Biochemist: How does a binder grip a surface with so little side chain to hold? Our target is 5-carboxymethyl-2-hydroxymuconate Delta-isomerase from Alphaproteobacteria, and the site is a patch of helices and loops where alanines and glycines lie among polar and charged groups.

The target sequence is MPHVVIEYFTEDPLDRTAVLQTALDTAAGSGVMNRADIKVRLVPSEAILMGDGRSSFLHVTISMLTGRTDEAKLAVAQAMTGALRDLCPQIGAISTDIRDMNPACYKKSLAE

The starting binder, a nanobody, is QVKLEESGGGLVQAGGSLRLSCAASGRTSSIALVGWFRQTPGKERELVAAIIIAIGRKHYADSVKGRFTISRDNAKSTVYLQMNSLKPEDTAVYYCAALVKGEGDFYWGPGTQVTVSS

Predicted structure:
Amino acid sequence: MPHVVIEYFTEDPLDRTAVLQTALDTAAGSGVMNRADIKVRLVPSEAILMGDGRSSFLHVTISMLTGRTDEAKLAVAQAMTGALRDLCPQIGAISTDIRDMNPACYKKSLAE
Amino acid sequence: QVKLEESGGGLVQAGGSLRLSCAASGRTSSIALVGWFRQTPGKERELVAAIIIAIGRKHYADSVKGRFTISRDNAKSTVYLQMNSLKPEDTAVYYCAALVKGEGDFYWGPGTQVTVSS
Repeated sequence: MPHVVIEYFTEDPLDRTAVLQTALDTAAGSGVMNRADIKVRLVPSEAILMGDGRSSFLHVTISMLTGRTDEAKLAVAQAMTGALRDLCPQIGAISTDIRDMNPACYKKSLAE
Repeated sequence: QVKLEESGGGLVQAGGSLRLSCAASGRTSSIALVGWFRQTPGKERELVAAIIIAIGRKHYADSVKGRFTISRDNAKSTVYLQMNSLKPEDTAVYYCAALVKGEGDFYWGPGTQVTVSS
């Protein structure tokens, strides 16, 4: 059920498969979410304008059900940001945010 | 079910080095991530360094990058923080913390004081 959404823009080469795999491995390795439940995707931005003048970014939003402390979420966010920085030294800004989903308002359906 | 105990803290001159150790006991095979946090009075804890055990990936706060190194010895269930080029602003209580697979919060050690004199 965790959703890992990676919004990005860059004019430099980006290894999309490596980004997806790195994000999956980091999220799964953290211990706060189950690998089989993780859904990772890339979402390219059409254009950007950044206030500090940078020309590229990668922003990860991890949405998961409640039940983790802020400290545990921060550890995952820092691990994710660090892993993607190591993989993508060319990207100007890299950030990760973790958001709780309300279990009273979340549903999924899986096809057989 | 996991107990953590830090050692290696103390008083050191600026520019010096210390090596902190975190010994884990209990269900150590279930530990997924080990982090070092630090806290000064009146401030929130800062995550300084972390390692994801299964893949060996390490992460550092910008304030310590290049000076601190996290490492592990799986045979002894021990994680280390090598702290070099210490500065007075590194003075804090340092806590070892572990995330266990399937749990949503850290297990915490009692902390060890590091004091860096100018």

Structural biologist: Every structure and outcome I describe is a computed prediction, plausible but unverified by measurement. Numbering is sequential along each chain, with no antibody scheme. Each mutant is compared with the template, the best design so far.

Biochemist: A colleague thinks D105F, in the binder's CDR3, binds more poorly than the start. Is that true?

Structural biologist: No, it is predicted to bind more strongly. The aspartate hydrogen-bonds to target T69 but sits near the like charge of target E71. Phenylalanine only grazes target T69 and A72, so I suspect the benefit comes from removing repulsion. Elsewhere, binder H59 gains packing on target A83 and loses its bond to the Q78 backbone, while binder I52 leaves target T26. This mutant becomes the template.

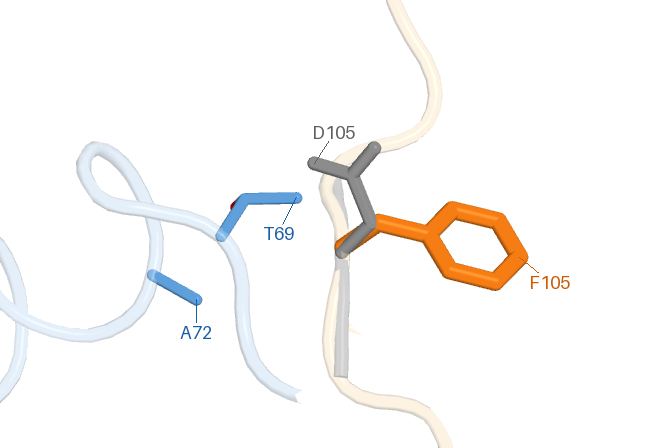
D105F beside target T69 and A72, with the old side chain gray, the new one orange and target residues blue. Throughout, dashed lines are the polar contacts of just the one model drawn; only those that persist from model to model count as bonds in the text.

Biochemist: Would it bind better or worse after F106I, next door?

Structural biologist: Far worse, the prediction says. The ring lies against E71, A72 and A75 on a target helix, and with isoleucine no reliable pose emerges. A shorter, branched group probably cannot cover that flat patch.

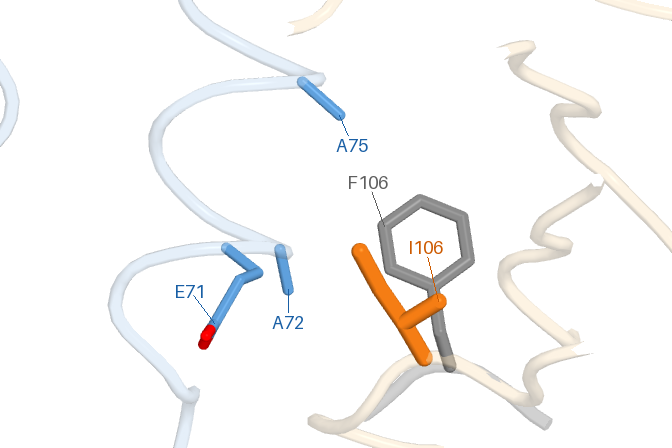
F106I with target E71, A72 and A75.

Biochemist: If CDR3 carried G104S, would binding get stronger?

Structural biologist: No, it is expected to weaken sharply. The glycine's backbone hydrogen-bonds to target T69, including a main-chain pairing. With serine the complex has no dependable arrangement, perhaps because that pairing needs glycine's conformational freedom.

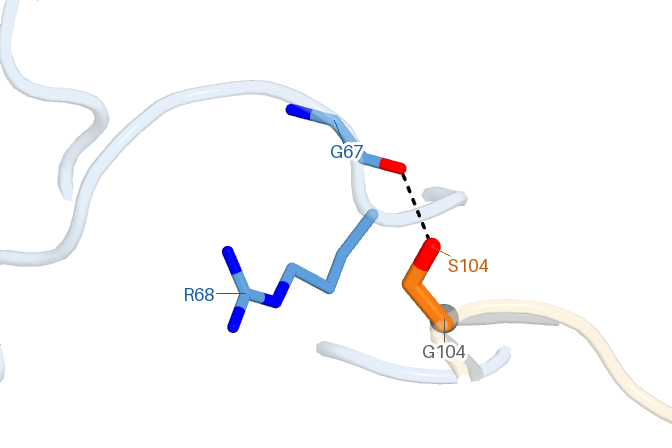
G104S near target G67 and R68.

Biochemist: What would you expect from H59L, in CDR2?

Structural biologist: Expect roughly unchanged binding. Histidine bonds to the backbone of target A79 and rests on A79, G82 and A83. Leucine gives up the bond and settles on target Q78 and A79, while binder L33 loses target A75. Nonpolar packing apparently serves about as well here. The template keeps histidine.

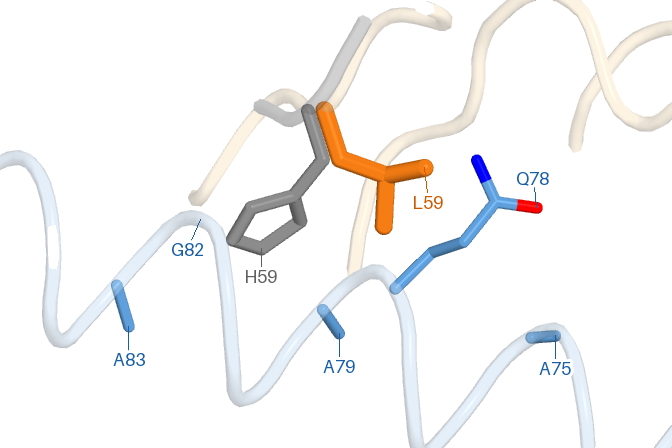
H59L with target A75, Q78, A79, G82 and A83.

Biochemist: What does G104M do to the strength of the complex?

Structural biologist: Weakens it greatly, in the model. There is no trustworthy pose to replace glycine's bonding to target T69. Since small serine and long methionine both fare badly, I infer that any side chain may crowd or distort this turn.

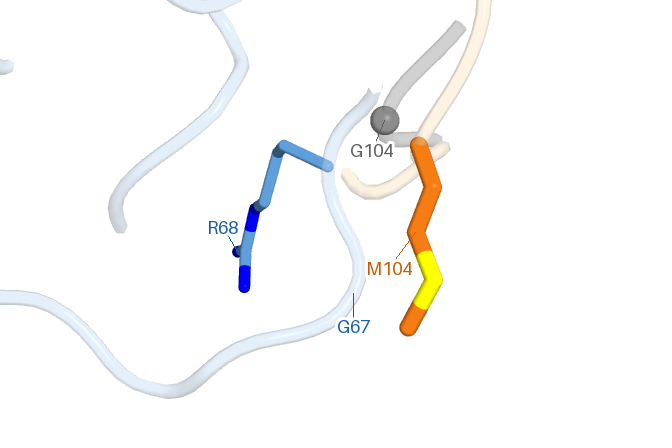
G104M near target G67 and R68.

Biochemist: My colleague expects E103V, also in CDR3, to bind more poorly than the template. Do you agree?

Structural biologist: Yes, the prediction sides with your colleague. Glutamate only brushes target G31 and V32, and valine makes no consistent contact. So small a change in contacts hardly explains the loss.

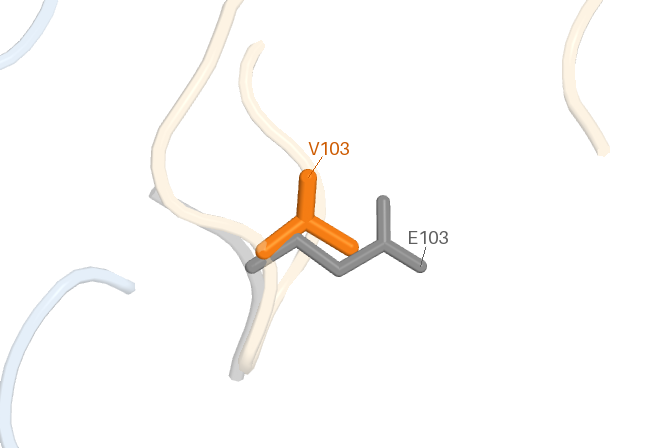
E103V, with no target residue near enough to draw.

Biochemist: Better or worse after I52T, in CDR2?

Structural biologist: Much worse, as modelled. Isoleucine sits against target G29, where the absence of a side chain lets a nonpolar group approach the helix backbone. Threonine is shorter and polar, probably a poor cover for that spot, and yields no convincing pose.

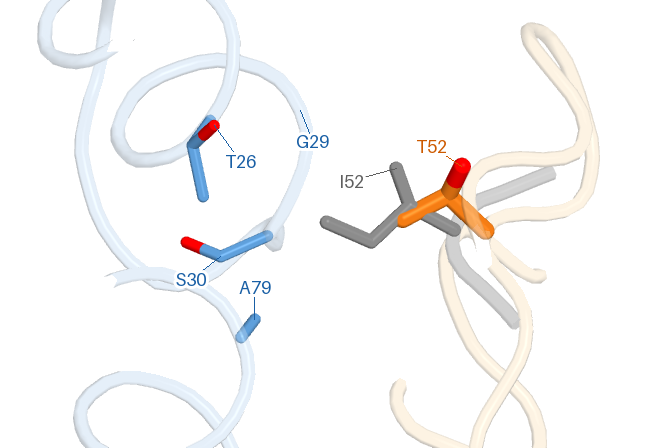
I52T laid onto the template's pose, with target T26, G29, S30 and A79.

Biochemist: Would binding get stronger with I52F?

Structural biologist: No, predicted binding falls steeply, and again the binder cannot be placed with confidence. Phenylalanine is nonpolar but may be too bulky over target G29. Together with threonine, it suggests that size and shape matter here.

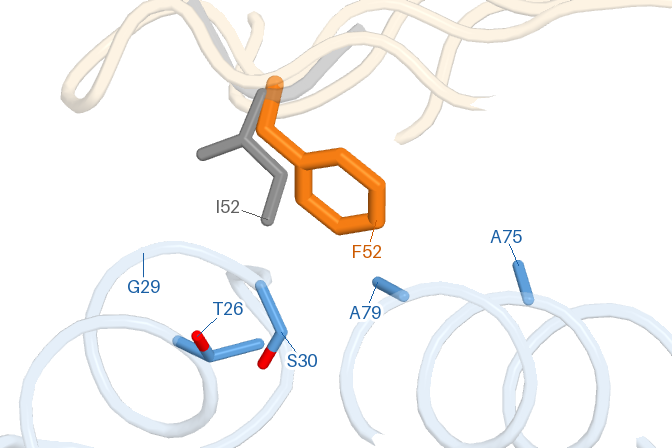
I52F with target T26, G29, S30, A75 and A79.

Biochemist: What would you expect from F106Y?

Structural biologist: Expect far weaker binding. Tyrosine adds only a hydroxyl to the ring lying on target E71, A72 and A75, yet the pose becomes uncertain. That hydroxyl may lack room or a hydrogen-bonding partner.

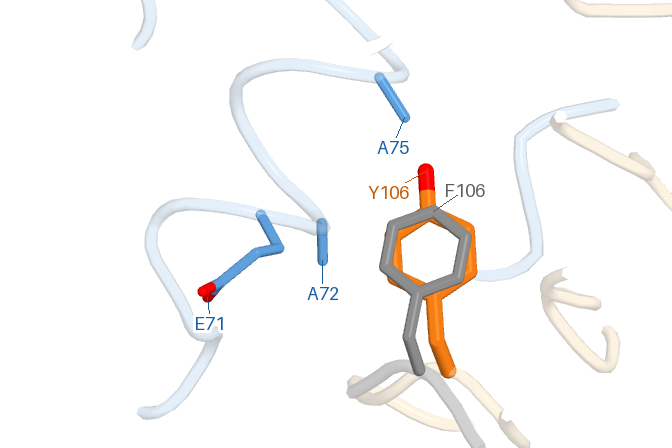
F106Y with target E71, A72 and A75.

Biochemist: And what does F106D do to the complex?

Structural biologist: Weakens it severely, by prediction, leaving no credible pose. Aspartate removes the nonpolar cover from target A72 and A75 and would bring a negative charge near E71. Both probably hurt.

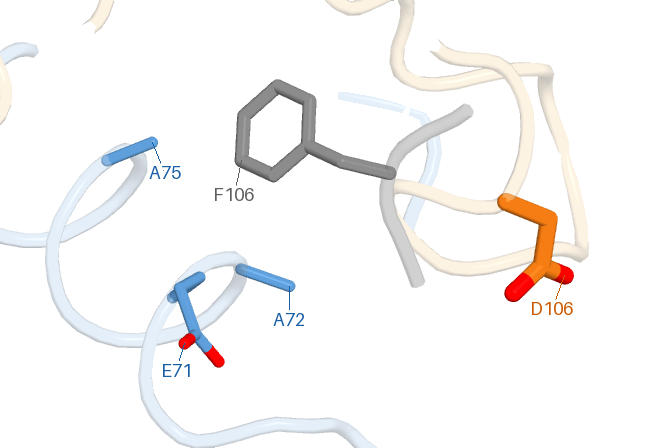
F106D with target E71, A72 and A75.

Biochemist: Is my colleague right that L33Q, in CDR1, binds more poorly?

Structural biologist: Yes, it is predicted to bind much more poorly. Leucine meets the methyl group of target A75, whereas the glutamine mutant has no settled placement. Burying an amide against a methyl would likely cost hydration and offer no bond in return.

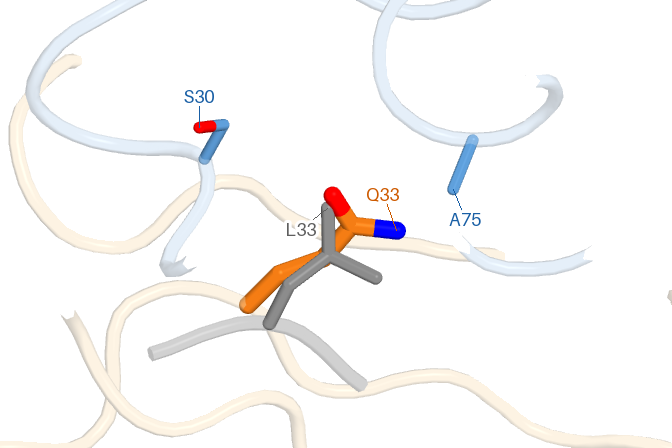
L33Q with target S30 and A75.

Biochemist: Would the nanobody bind better or worse after E103L?

Structural biologist: Worse, according to the model. Leucine skims target G31 and V32 just as glutamate does, and binder L99 even gains packing on V32. The contacts do not account for this result.

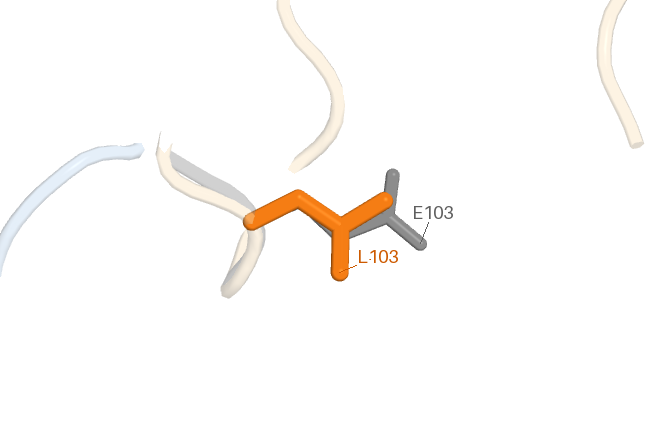
E103L, with no target residue within drawing range.

Biochemist: If the binder carried F106P, would it hold more tightly?

Structural biologist: No, its computed binding is far weaker, with no reliable pose. Proline lacks the ring's reach across target E71, A72 and A75, and it constrains the backbone. All these replacements point to a close fit for phenylalanine itself.

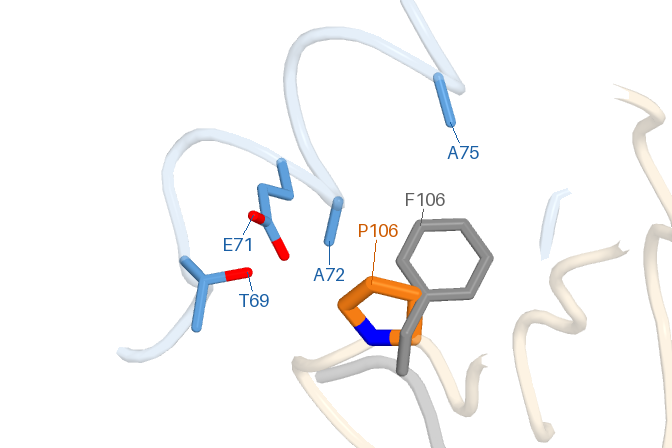
F106P with target T69, E71, A72 and A75.

Biochemist: What would you expect from A32L, in CDR1?

Structural biologist: Expect much weaker binding. The binder's alanine lightly touches target G29, S30 and G31, and with leucine the model finds no secure arrangement. A light contact need not mean spare room, and leucine may collide with the target's backbone.

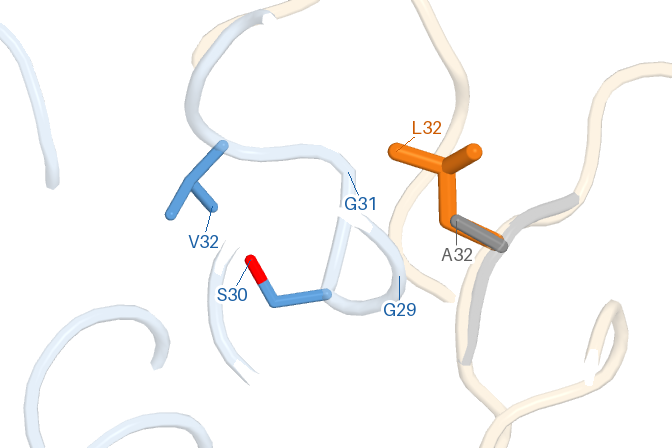
A32L laid onto the template's pose, with target G29, S30, G31 and V32.

Biochemist: What does E103I do to binding?

Structural biologist: It is predicted to weaken it greatly. Glutamate's faint contact with target G31 and V32 gives way to no dependable pose at all. Valine, leucine and isoleucine all lose ground, so this position may be exposed to solvent or help shape the loop. The contacts do not show why isoleucine fares worst.

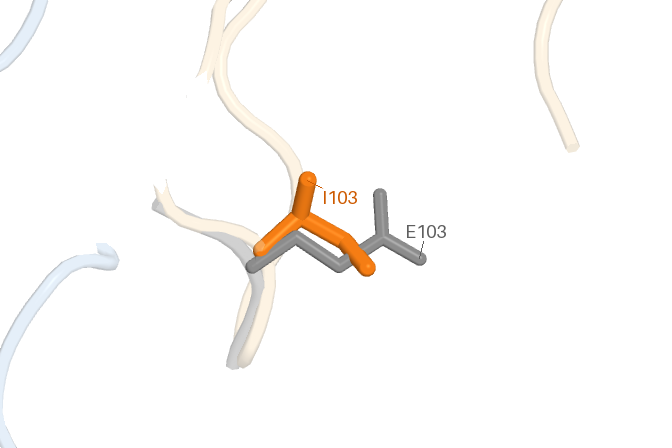
E103I, with no target residue close enough to show.

Biochemist: My colleague thinks L99I, in CDR3, weakens binding. What is your opinion?

Structural biologist: No, the model has it binding more strongly. Leucine packs against target A72, and isoleucine keeps that contact while reaching G31 and V32. Moving the branch nearer the backbone seems to let it bridge the target's helix and neighboring loop. The mutation joins D105F in the template.

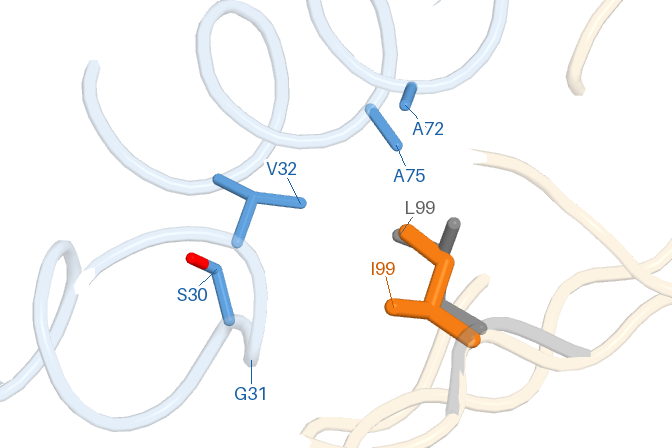
L99I with target S30, G31, V32, A72 and A75.

Biochemist: Better or worse after R57Y, in CDR2?

Structural biologist: Better, by prediction. Arginine rests on target A83. Its salt bridge to target D86, seen in the starting design, is already absent from the template. Tyrosine keeps the packing and adds a hydrogen bond to the A83 backbone, which plausibly explains the gain. Binder I55 also picks up target D25, although binder L33 and W108 lose target A75 and E71, respectively. The template takes on this mutation too.

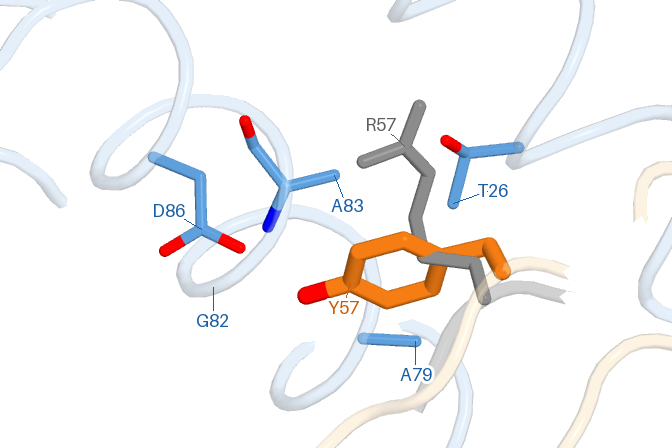
R57Y with target T26, A79, G82, A83 and D86.

Biochemist: With L33F, would binding get stronger?

Structural biologist: No, predicted binding stays about the same. Binder L33 now lies against target S30. Phenylalanine extends that to A75 and A79, and binder Y57 gains a hydrogen bond to target D86, yet the added contacts bring no clear benefit. Leucine stays.

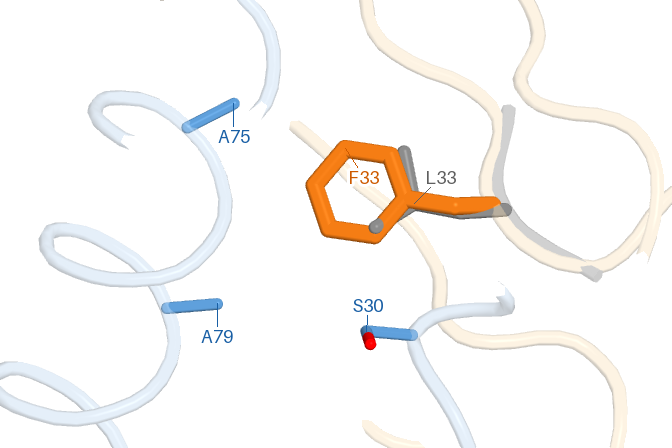
L33F with target S30, A75 and A79.

Biochemist: Which design comes out best overall?

Structural biologist: The one carrying D105F, L99I and R57Y. It has a confidently modelled interface and is predicted to bind far better than the start.

Its sequence is QVKLEESGGGLVQAGGSLRLSCAASGRTSSIALVGWFRQTPGKERELVAAIIIAIGYKHYADSVKGRFTISRDNAKSTVYLQMNSLKPEDTAVYYCAAIVKGEGFFYWGPGTQVTVSS

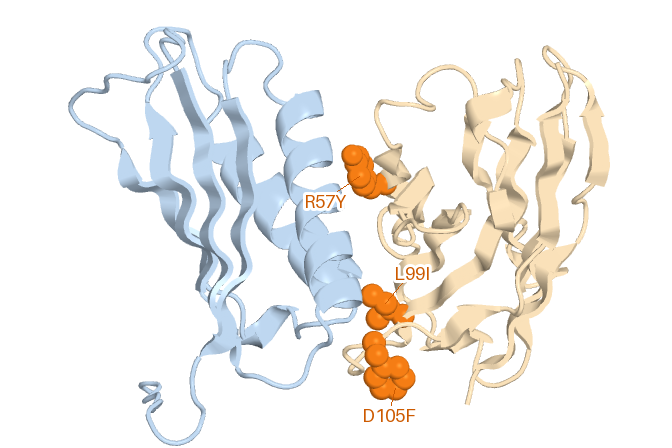
The final complex, with the target pale blue, the binder pale orange and the side chains that differ from the start as orange spheres.

Biochemist: So what does this target want from a binder?

Structural biologist: The predictions favor closely fitted nonpolar side chains over its small residues: phenylalanine at binder position 106 on target E71, A72 and A75, isoleucine at 52 on T26 and G29, and isoleucine at 99 across G31, V32 and A72. They also favor hydrogen bonds to the target's backbone, from binder G102 to G31, G104 to T69 and Y57 to A83. In the framework, binder L47 covers target A75 and Q78, and R45 forms a salt bridge with E71, though neither is tested by mutation.

There is some latitude on the binder at 33, which takes leucine or phenylalanine, and at 59, which takes histidine or leucine. The predictions argue against an acid near target E71 and, on the binder, against a side chain at 104, bulk at 32, a polar group at 33, an aliphatic replacement for E103, and even modest changes to I52 or F106.